# A nanobody against Flowering-promoting factor 1

A phenylalanine on a helix of Flowering-promoting factor 1 offers a broad hydrophobic surface to the nanobody studied here. All structures and effects on binding are computed from a model of the interface, not measured.

Target sequence: MAGVWVFKNGVYRLVENPQADAQARKVLVHLPSGEVISSYSSLEQILRGLGWERYHGGGDAGLIRFHKHNSNDLICIPRDFSKFNSVHMFDIVVKNPNIFHVRDRS

Starting nanobody: QVQLVESGGGLVQPGGSLRLSCAASGFTFSEANLIWVRQAPGKGPEWIAYINEKSNTHRDDSTKGRFTISRDNAKNTLYLQMTSLKPEDTALYYCARYDPFATRVDYRGPGTQVTVSS

In silico complex, binder last:
Amino acid sequence: MAGVWVFKNGVYRLVENPQADAQARKVLVHLPSGEVISSYSSLEQILRGLGWERYHGGGDAGLIRFHKHNSNDLICIPRDFSKFNSVHMFDIVVKNPNIFHVRDRS
Amino acid sequence: QVQLVESGGGLVQPGGSLRLSCAASGFTFSEANLIWVRQAPGKGPEWIAYINEKSNTHRDDSTKGRFTISRDNAKNTLYLQMTSLKPEDTALYYCARYDPFATRVDYRGPGTQVTVSS
């Protein structure tokens, strides 16, 4: 089970199960190079080329954050690459149009 | 309190169309990031479409362009337009709110059942 939904205060909340990493069967692809992103070092280098830079606010040591100059946007991803899943990838795609694609791991 | 309530599911023939709605309340809808997720019996959840607060979208390749996510901020409503439905689209469909700062889905609705009979 990829996580459990918990009913609290009249709403369902997702409590993610870290052992459900197999449910994130997606990879992030950098379209200009064709590279499948396999580490944060390559992702960070690409994001820096697009104008993103590390943001050290927020206080959560479990996350890596990027911000873009003249923008309220943040990209926030788990520091542990093994926890990098499809929803983080979708957020990156929509914040960088025509640069990334999310597909199934082959 | 946050509420997400889906509607528009039902029984439909292969090749048919449905439009799902997700009525939202208890938060500033126009600032939210939202997802349509489906889950078939015995399967894990499948993220099928994402829309951010600026209405930029991403949809999963598995739907092959047949599903379109959209939002109407004046009505606090998220939509999923489904076309060319196939038996493998049979699932519980629900909307969820994504918090990109906390990097988690924090709320989802109870879902609406879509059944595509062969």

Numbering runs sequentially along each chain, with no antibody scheme. That phenylalanine is target F90, and binder W47, Y50 and H58 gather around it. Each step makes one or more swaps in the baseline, the best design so far.

## CDR2, CDR3 and the target's helix and loops

Step 1. Is the N56W/Y98F/F101E variant a stronger or weaker binder than the baseline?

Prediction: Much weaker. In the baseline, CDR2's N56 grazes target V94, while in CDR3, Y98 rests on target V87 and F101 lies against G58, R65 and L74. The variant cannot be placed reliably. Trading a packed ring for a carboxylate may be costly, but the added bulk at 56 or the missing hydroxyl at 98 could also matter.

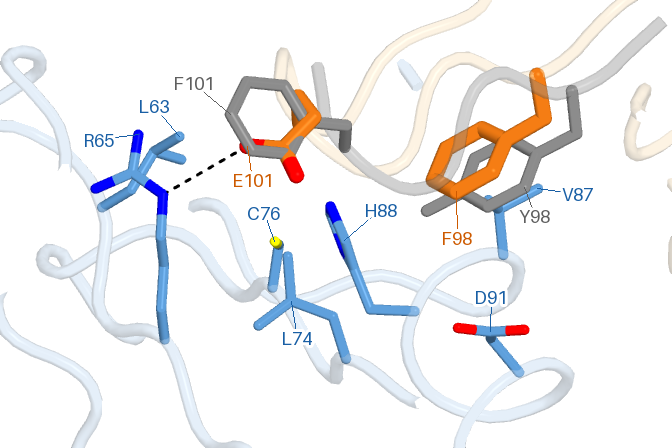
F101E and Y98F near target R65, L74 and V87, with old side chains gray, new ones orange and target residues blue. Dashes in these pictures mark polar contacts in a single prediction; the discussion ignores those that don't recur across predictions.

Step 2. Does the E53M variant hold onto the target as well as before?

Prediction: No, it holds on less well. E53 in CDR2 sits near target D73, so removing its negative charge might seem helpful. Yet the methionine variant has no dependable pose, and the contacts do not explain the loss.

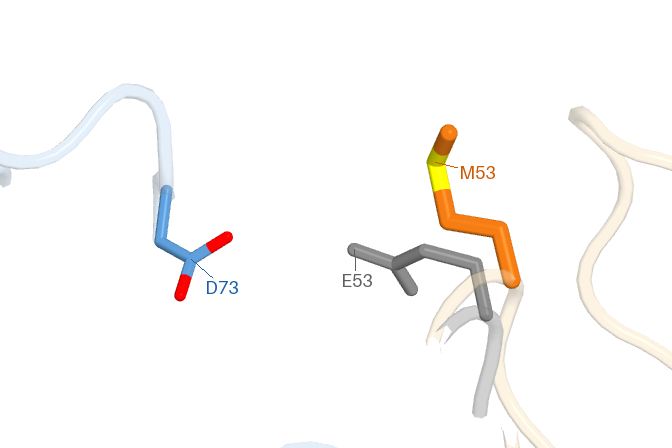
E53M beside target D73.

Step 3. What is the call on A96I/R104D/V105L: keep, cut or indifferent?

Prediction: Cut; binding worsens sharply. Of these CDR3 residues, only V105 steadily touches the target, at W5, and the variant's placement is uncertain. Larger side chains or the charge reversal could disturb the loop's shape, but their effects cannot be separated.

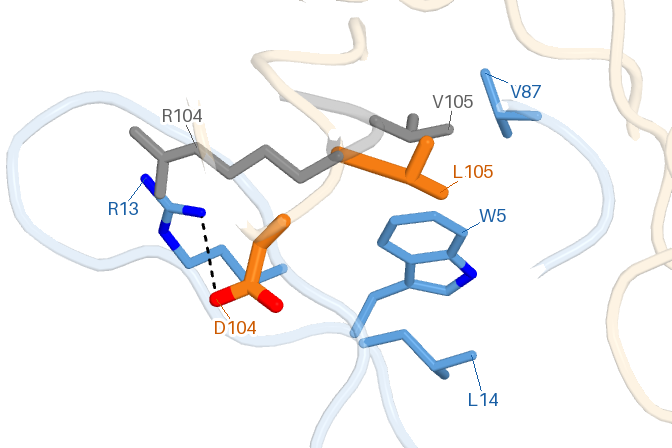
V105L and R104D with target W5, R13, L14 and V87.

Step 4. Does F101R make the nanobody a weaker binder?

Prediction: No, a stronger one. F101 packs against target G58, R65 and L74, with a backbone hydrogen bond to R65. Arginine retains the L74 contact, plausibly through its long carbon stem. The pose shifts, bringing framework P45 onto target G3 and L14, while binder W47 replaces R108 against target W5. The gain may come from this reseating. F101R joins the baseline.

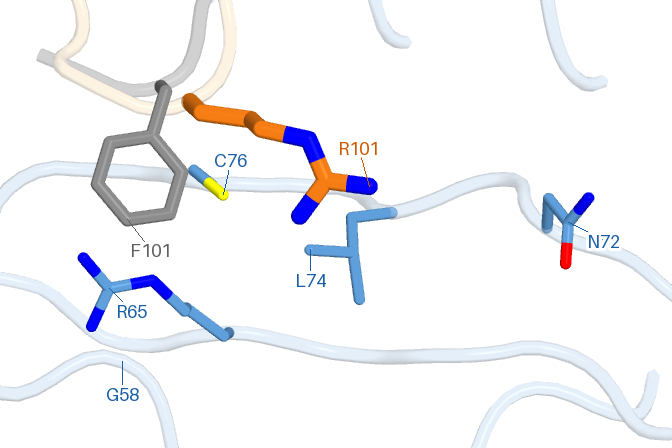
F101R among target G58, R65 and L74.

Step 5. True or false: compared with the baseline, N56R changes binding very little.

Prediction: False; binding improves. Binder N56 now rests against target V94. Arginine keeps that packing and adds a hydrogen bond to the valine's backbone, so either its stem or its polar tip could help. CDR3 contacts also rearrange: T103 gains a backbone hydrogen bond to target H88, and V105 loses one to target Y12. N56R is carried forward.

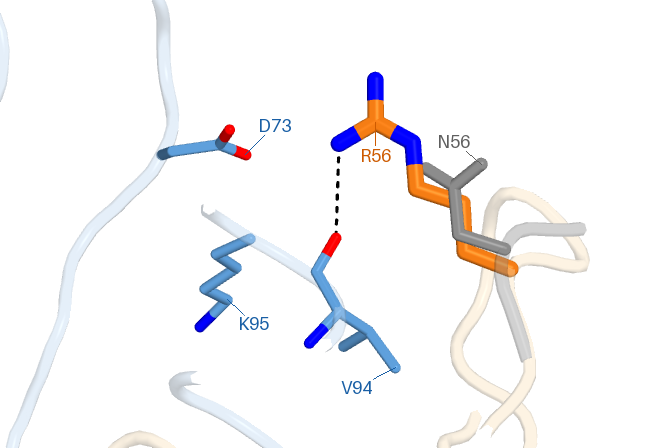
N56R near target D73, V94 and K95.

Step 6. How does Y50L/A102V/R104Y affect recognition of the target?

Prediction: Recognition suffers badly. Y50 in CDR2 spreads across target F90, D91 and V94 and hydrogen-bonds to D91, whereas binder A102 only brushes target L63 and R104 has no steady partner. No convincing pose emerges. Leucine lacks both ring and hydroxyl, which makes Y50L a suspect, though the CDR3 swaps may be harmful too.

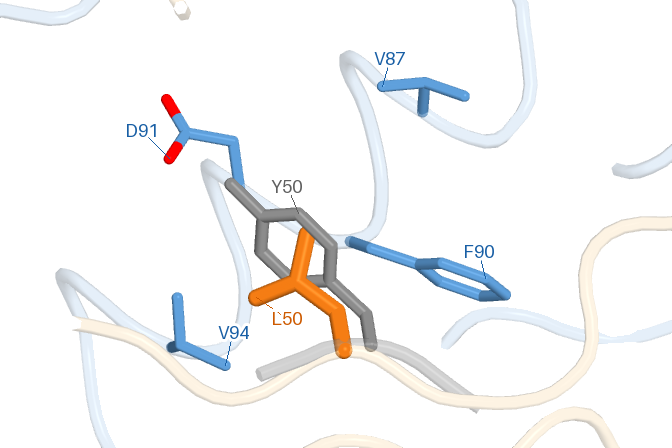
Y50L facing target V87, F90, D91 and V94.

## Around target C76, H88 and F90

Step 7. Is the T103A variant a stronger or weaker binder than the baseline?

Prediction: Stronger. T103 in CDR3 sits among target L63, C76, I77 and H88. Alanine keeps only the C76 packing and the backbone hydrogen bond to H88. The site may be too snug for a branched, polar side chain, so touching more need not mean fitting better. T103A enters the baseline.

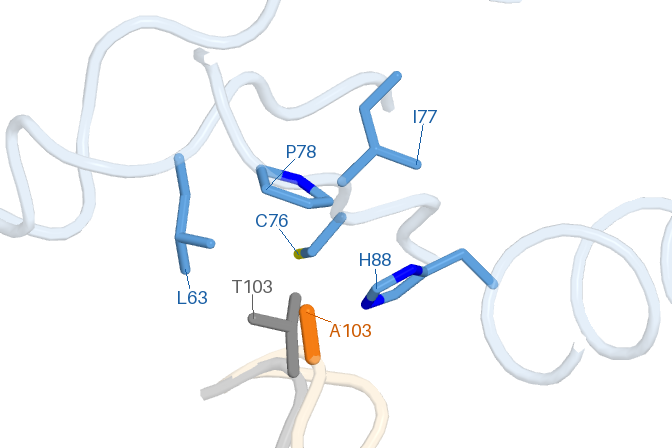
T103A among target L63, C76, I77 and H88.

Step 8. Does the A103S variant still hold on as well?

Prediction: No, it holds on less well. Serine keeps alanine's contacts, reaches target L63 and adds hydrogen bonds to H88 and the C76 backbone. Elsewhere, binder R101 gains packing on target L74 and R56 loses its bond to target V94. The new bonds may not repay the cost of stripping water from a hydroxyl.

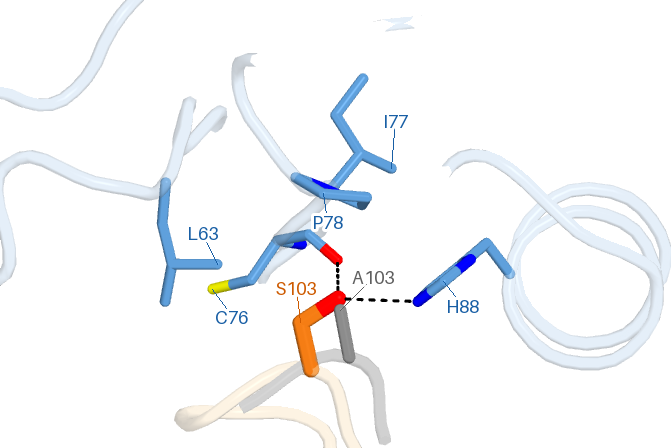
A103S with target L63, C76 and H88.

Step 9. Keep, cut or indifferent: what about H58A/A103G/V105D?

Prediction: Cut; binding worsens. In CDR2, A58 retains target F90 and V93 but gives up V102. G103 keeps the backbone bond to target H88 while losing C76, and D105 barely reaches target V87. The pose shifts, and binder K54 loses its salt bridge to target D73. Glycine may leave a gap or loosen the loop, but no swap is isolated.

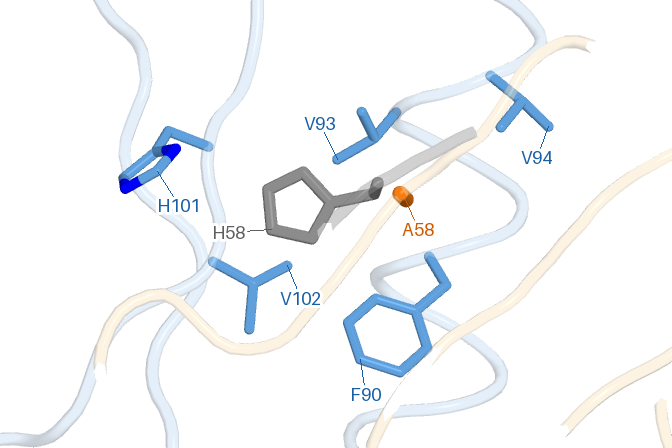
H58A beside target F90, V93 and V102.

## CDR3 along the target's strands

Step 10. Does A102R weaken binding?

Prediction: No, binding is about unchanged. Arginine, like alanine, only skims target L63, suggesting that this CDR3 position has room for a long, flexible side chain. Binder Y107 gains a hydrogen bond to target R13 without evident benefit, and A102 stays.

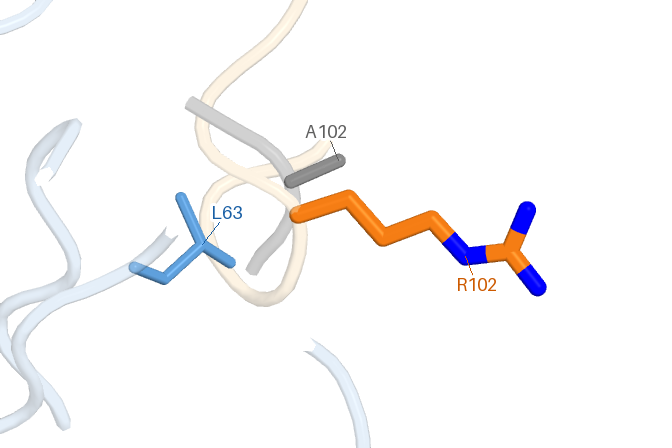
A102R near target L63.

Step 11. True or false: Y107Q changes binding very little.

Prediction: True. At the end of CDR3, tyrosine lightly touches target R13, and glutamine just as lightly touches Y12, while binder W47 regains target W5. The ring seems to contribute little here. The baseline keeps Y107.

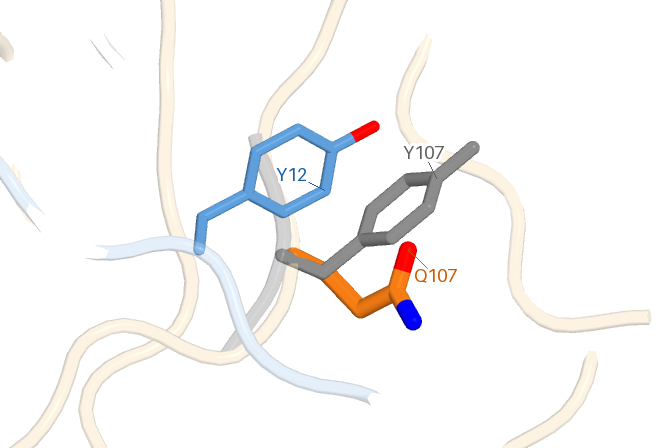
Y107Q near target Y12, with the old binder laid onto the new pose.

Step 12. What does A102V/R104Y/V105A do to recognition?

Prediction: Recognition suffers greatly. Position 102 still only grazes target L63. Where R104 and V105 have no steady partners, Y104 packs against and hydrogen-bonds to target R13, and A105 brushes Y12 and R13. Framework D60 comes near target D104, a possible repulsion, but the contacts hardly explain so large a loss. A102V and R104Y also appear in step 6, so that result cannot be pinned on Y50L.

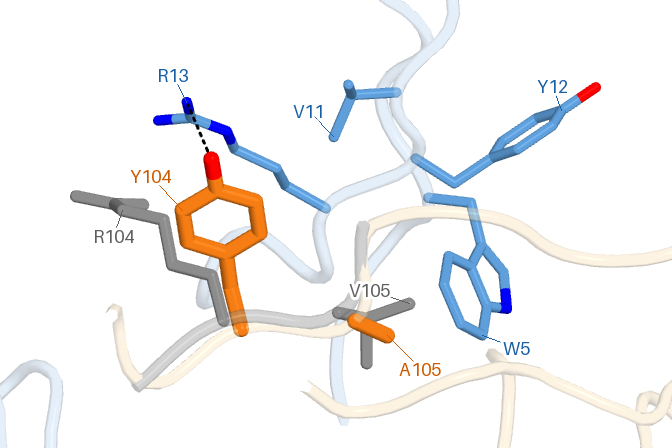
V105A and R104Y near target W5, V11, Y12 and R13, with the old binder laid onto the new pose.

Step 13. Is the A103Q variant stronger or weaker than the baseline?

Prediction: Far weaker. Alanine fits against target C76 with its backbone bonded to H88, whereas the glutamine variant finds no reliable placement. Together with threonine and serine, this suggests a site that prefers a small, nonpolar side chain.

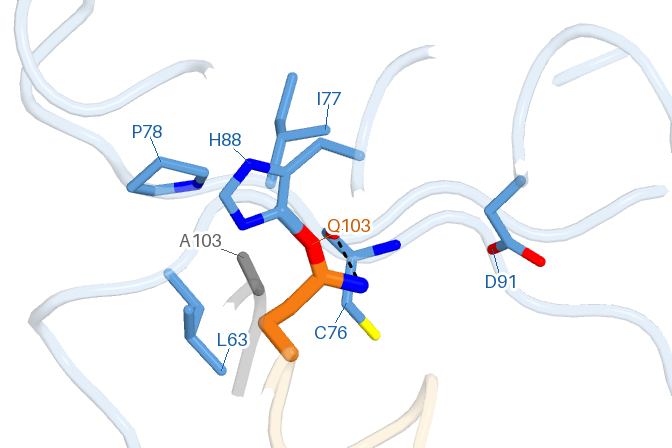
A103Q among target L63, C76, I77 and H88.

## CDR2 against target F90 and V94

Step 14. Does the R56K variant hold on as well as before?

Prediction: Yes, about as well. Lysine keeps the packing on target V94 but drops the hydrogen bond to its backbone, so that bond appears dispensable. R56 remains in the baseline.

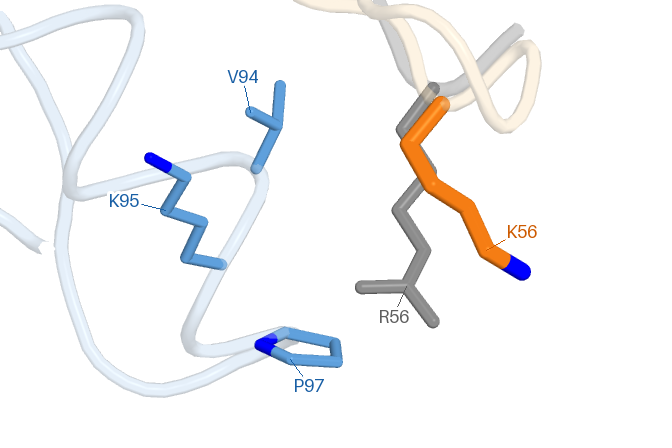
R56K beside target V94, K95 and P97.

Step 15. What is the call on R56I: keep, cut or indifferent?

Prediction: Indifferent; binding is flat. Isoleucine also rests on target V94, with neither the charge nor the hydrogen bond, and binder R101 picks up target L74. Arginine, lysine and isoleucine all offer more hydrocarbon surface than asparagine, which may be what matters in step 5. R56 stays.

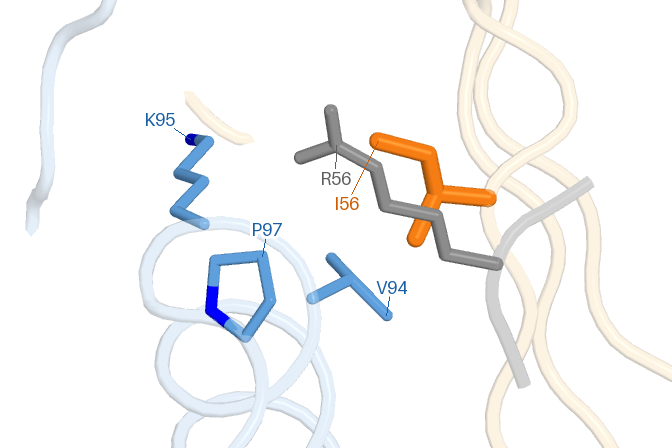
R56I beside target V94, K95 and P97.

Step 16. Does H58A/R59L/R97T make the nanobody a weaker binder?

Prediction: No, a stronger one. A58 again keeps target F90 and V93 and loses V102. L59 grazes target F90 and V102, where arginine has no steady contact, and CDR3 position 97 has none before or after. As the pose shifts, framework E46 forms a salt bridge with target K26 and D61 packs against target R103. Meanwhile, binder D60 nears the like-charged target D104 and R56 loses its hydrogen bond. The new framework contacts may explain the gain, but credit belongs to the swaps as a group, and all are kept.

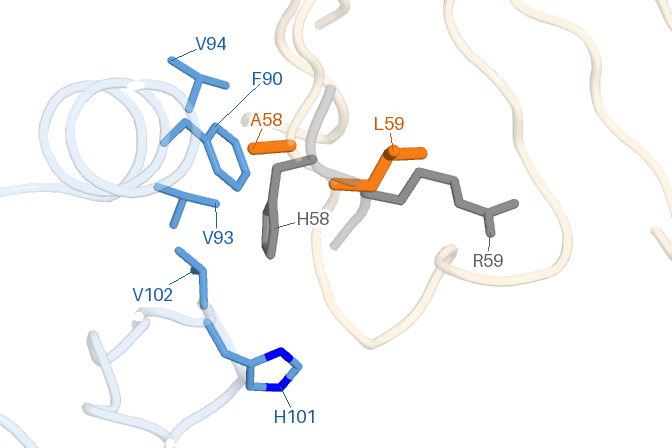
H58A and R59L with target F90, V93 and V102.

## The whole interface

The best design carries N56R/H58A/R59L/R97T/F101R/T103A. It has a confidently modelled interface and is predicted to bind far better than the start.

Final nanobody: QVQLVESGGGLVQPGGSLRLSCAASGFTFSEANLIWVRQAPGKGPEWIAYINEKSRTALDDSTKGRFTISRDNAKNTLYLQMTSLKPEDTALYYCATYDPRAARVDYRGPGTQVTVSS

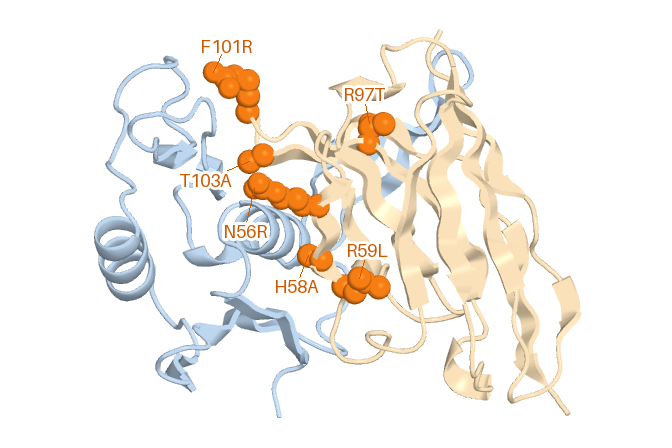
The final complex, with the target pale blue, the binder pale orange and side chains that differ from the start as orange spheres.

The predictions favor a binder that covers the target's helix with aromatic and aliphatic side chains. Binder I35, W47 and Y98 meet target V87, Y50 and A58 meet F90, and Y50 hydrogen-bonds to D91. Around them, binder E46 and D60 pair with target K26, K54 pairs with target D73, and R108 lies along target W5 and Y12. None of these binder positions is tested alone.

Single swaps favor alanine at 103 against target C76, a side chain with ample hydrocarbon at 56 against target V94, arginine over phenylalanine at 101, and glutamate over methionine at 53. Position 102 tolerates arginine, and 107 tolerates glutamine. The predictions argue against polar or bulky side chains at 103, even when they add hydrogen bonds. They also counsel caution at R104, since every combination that replaces it fares far worse, although its own share is unknown.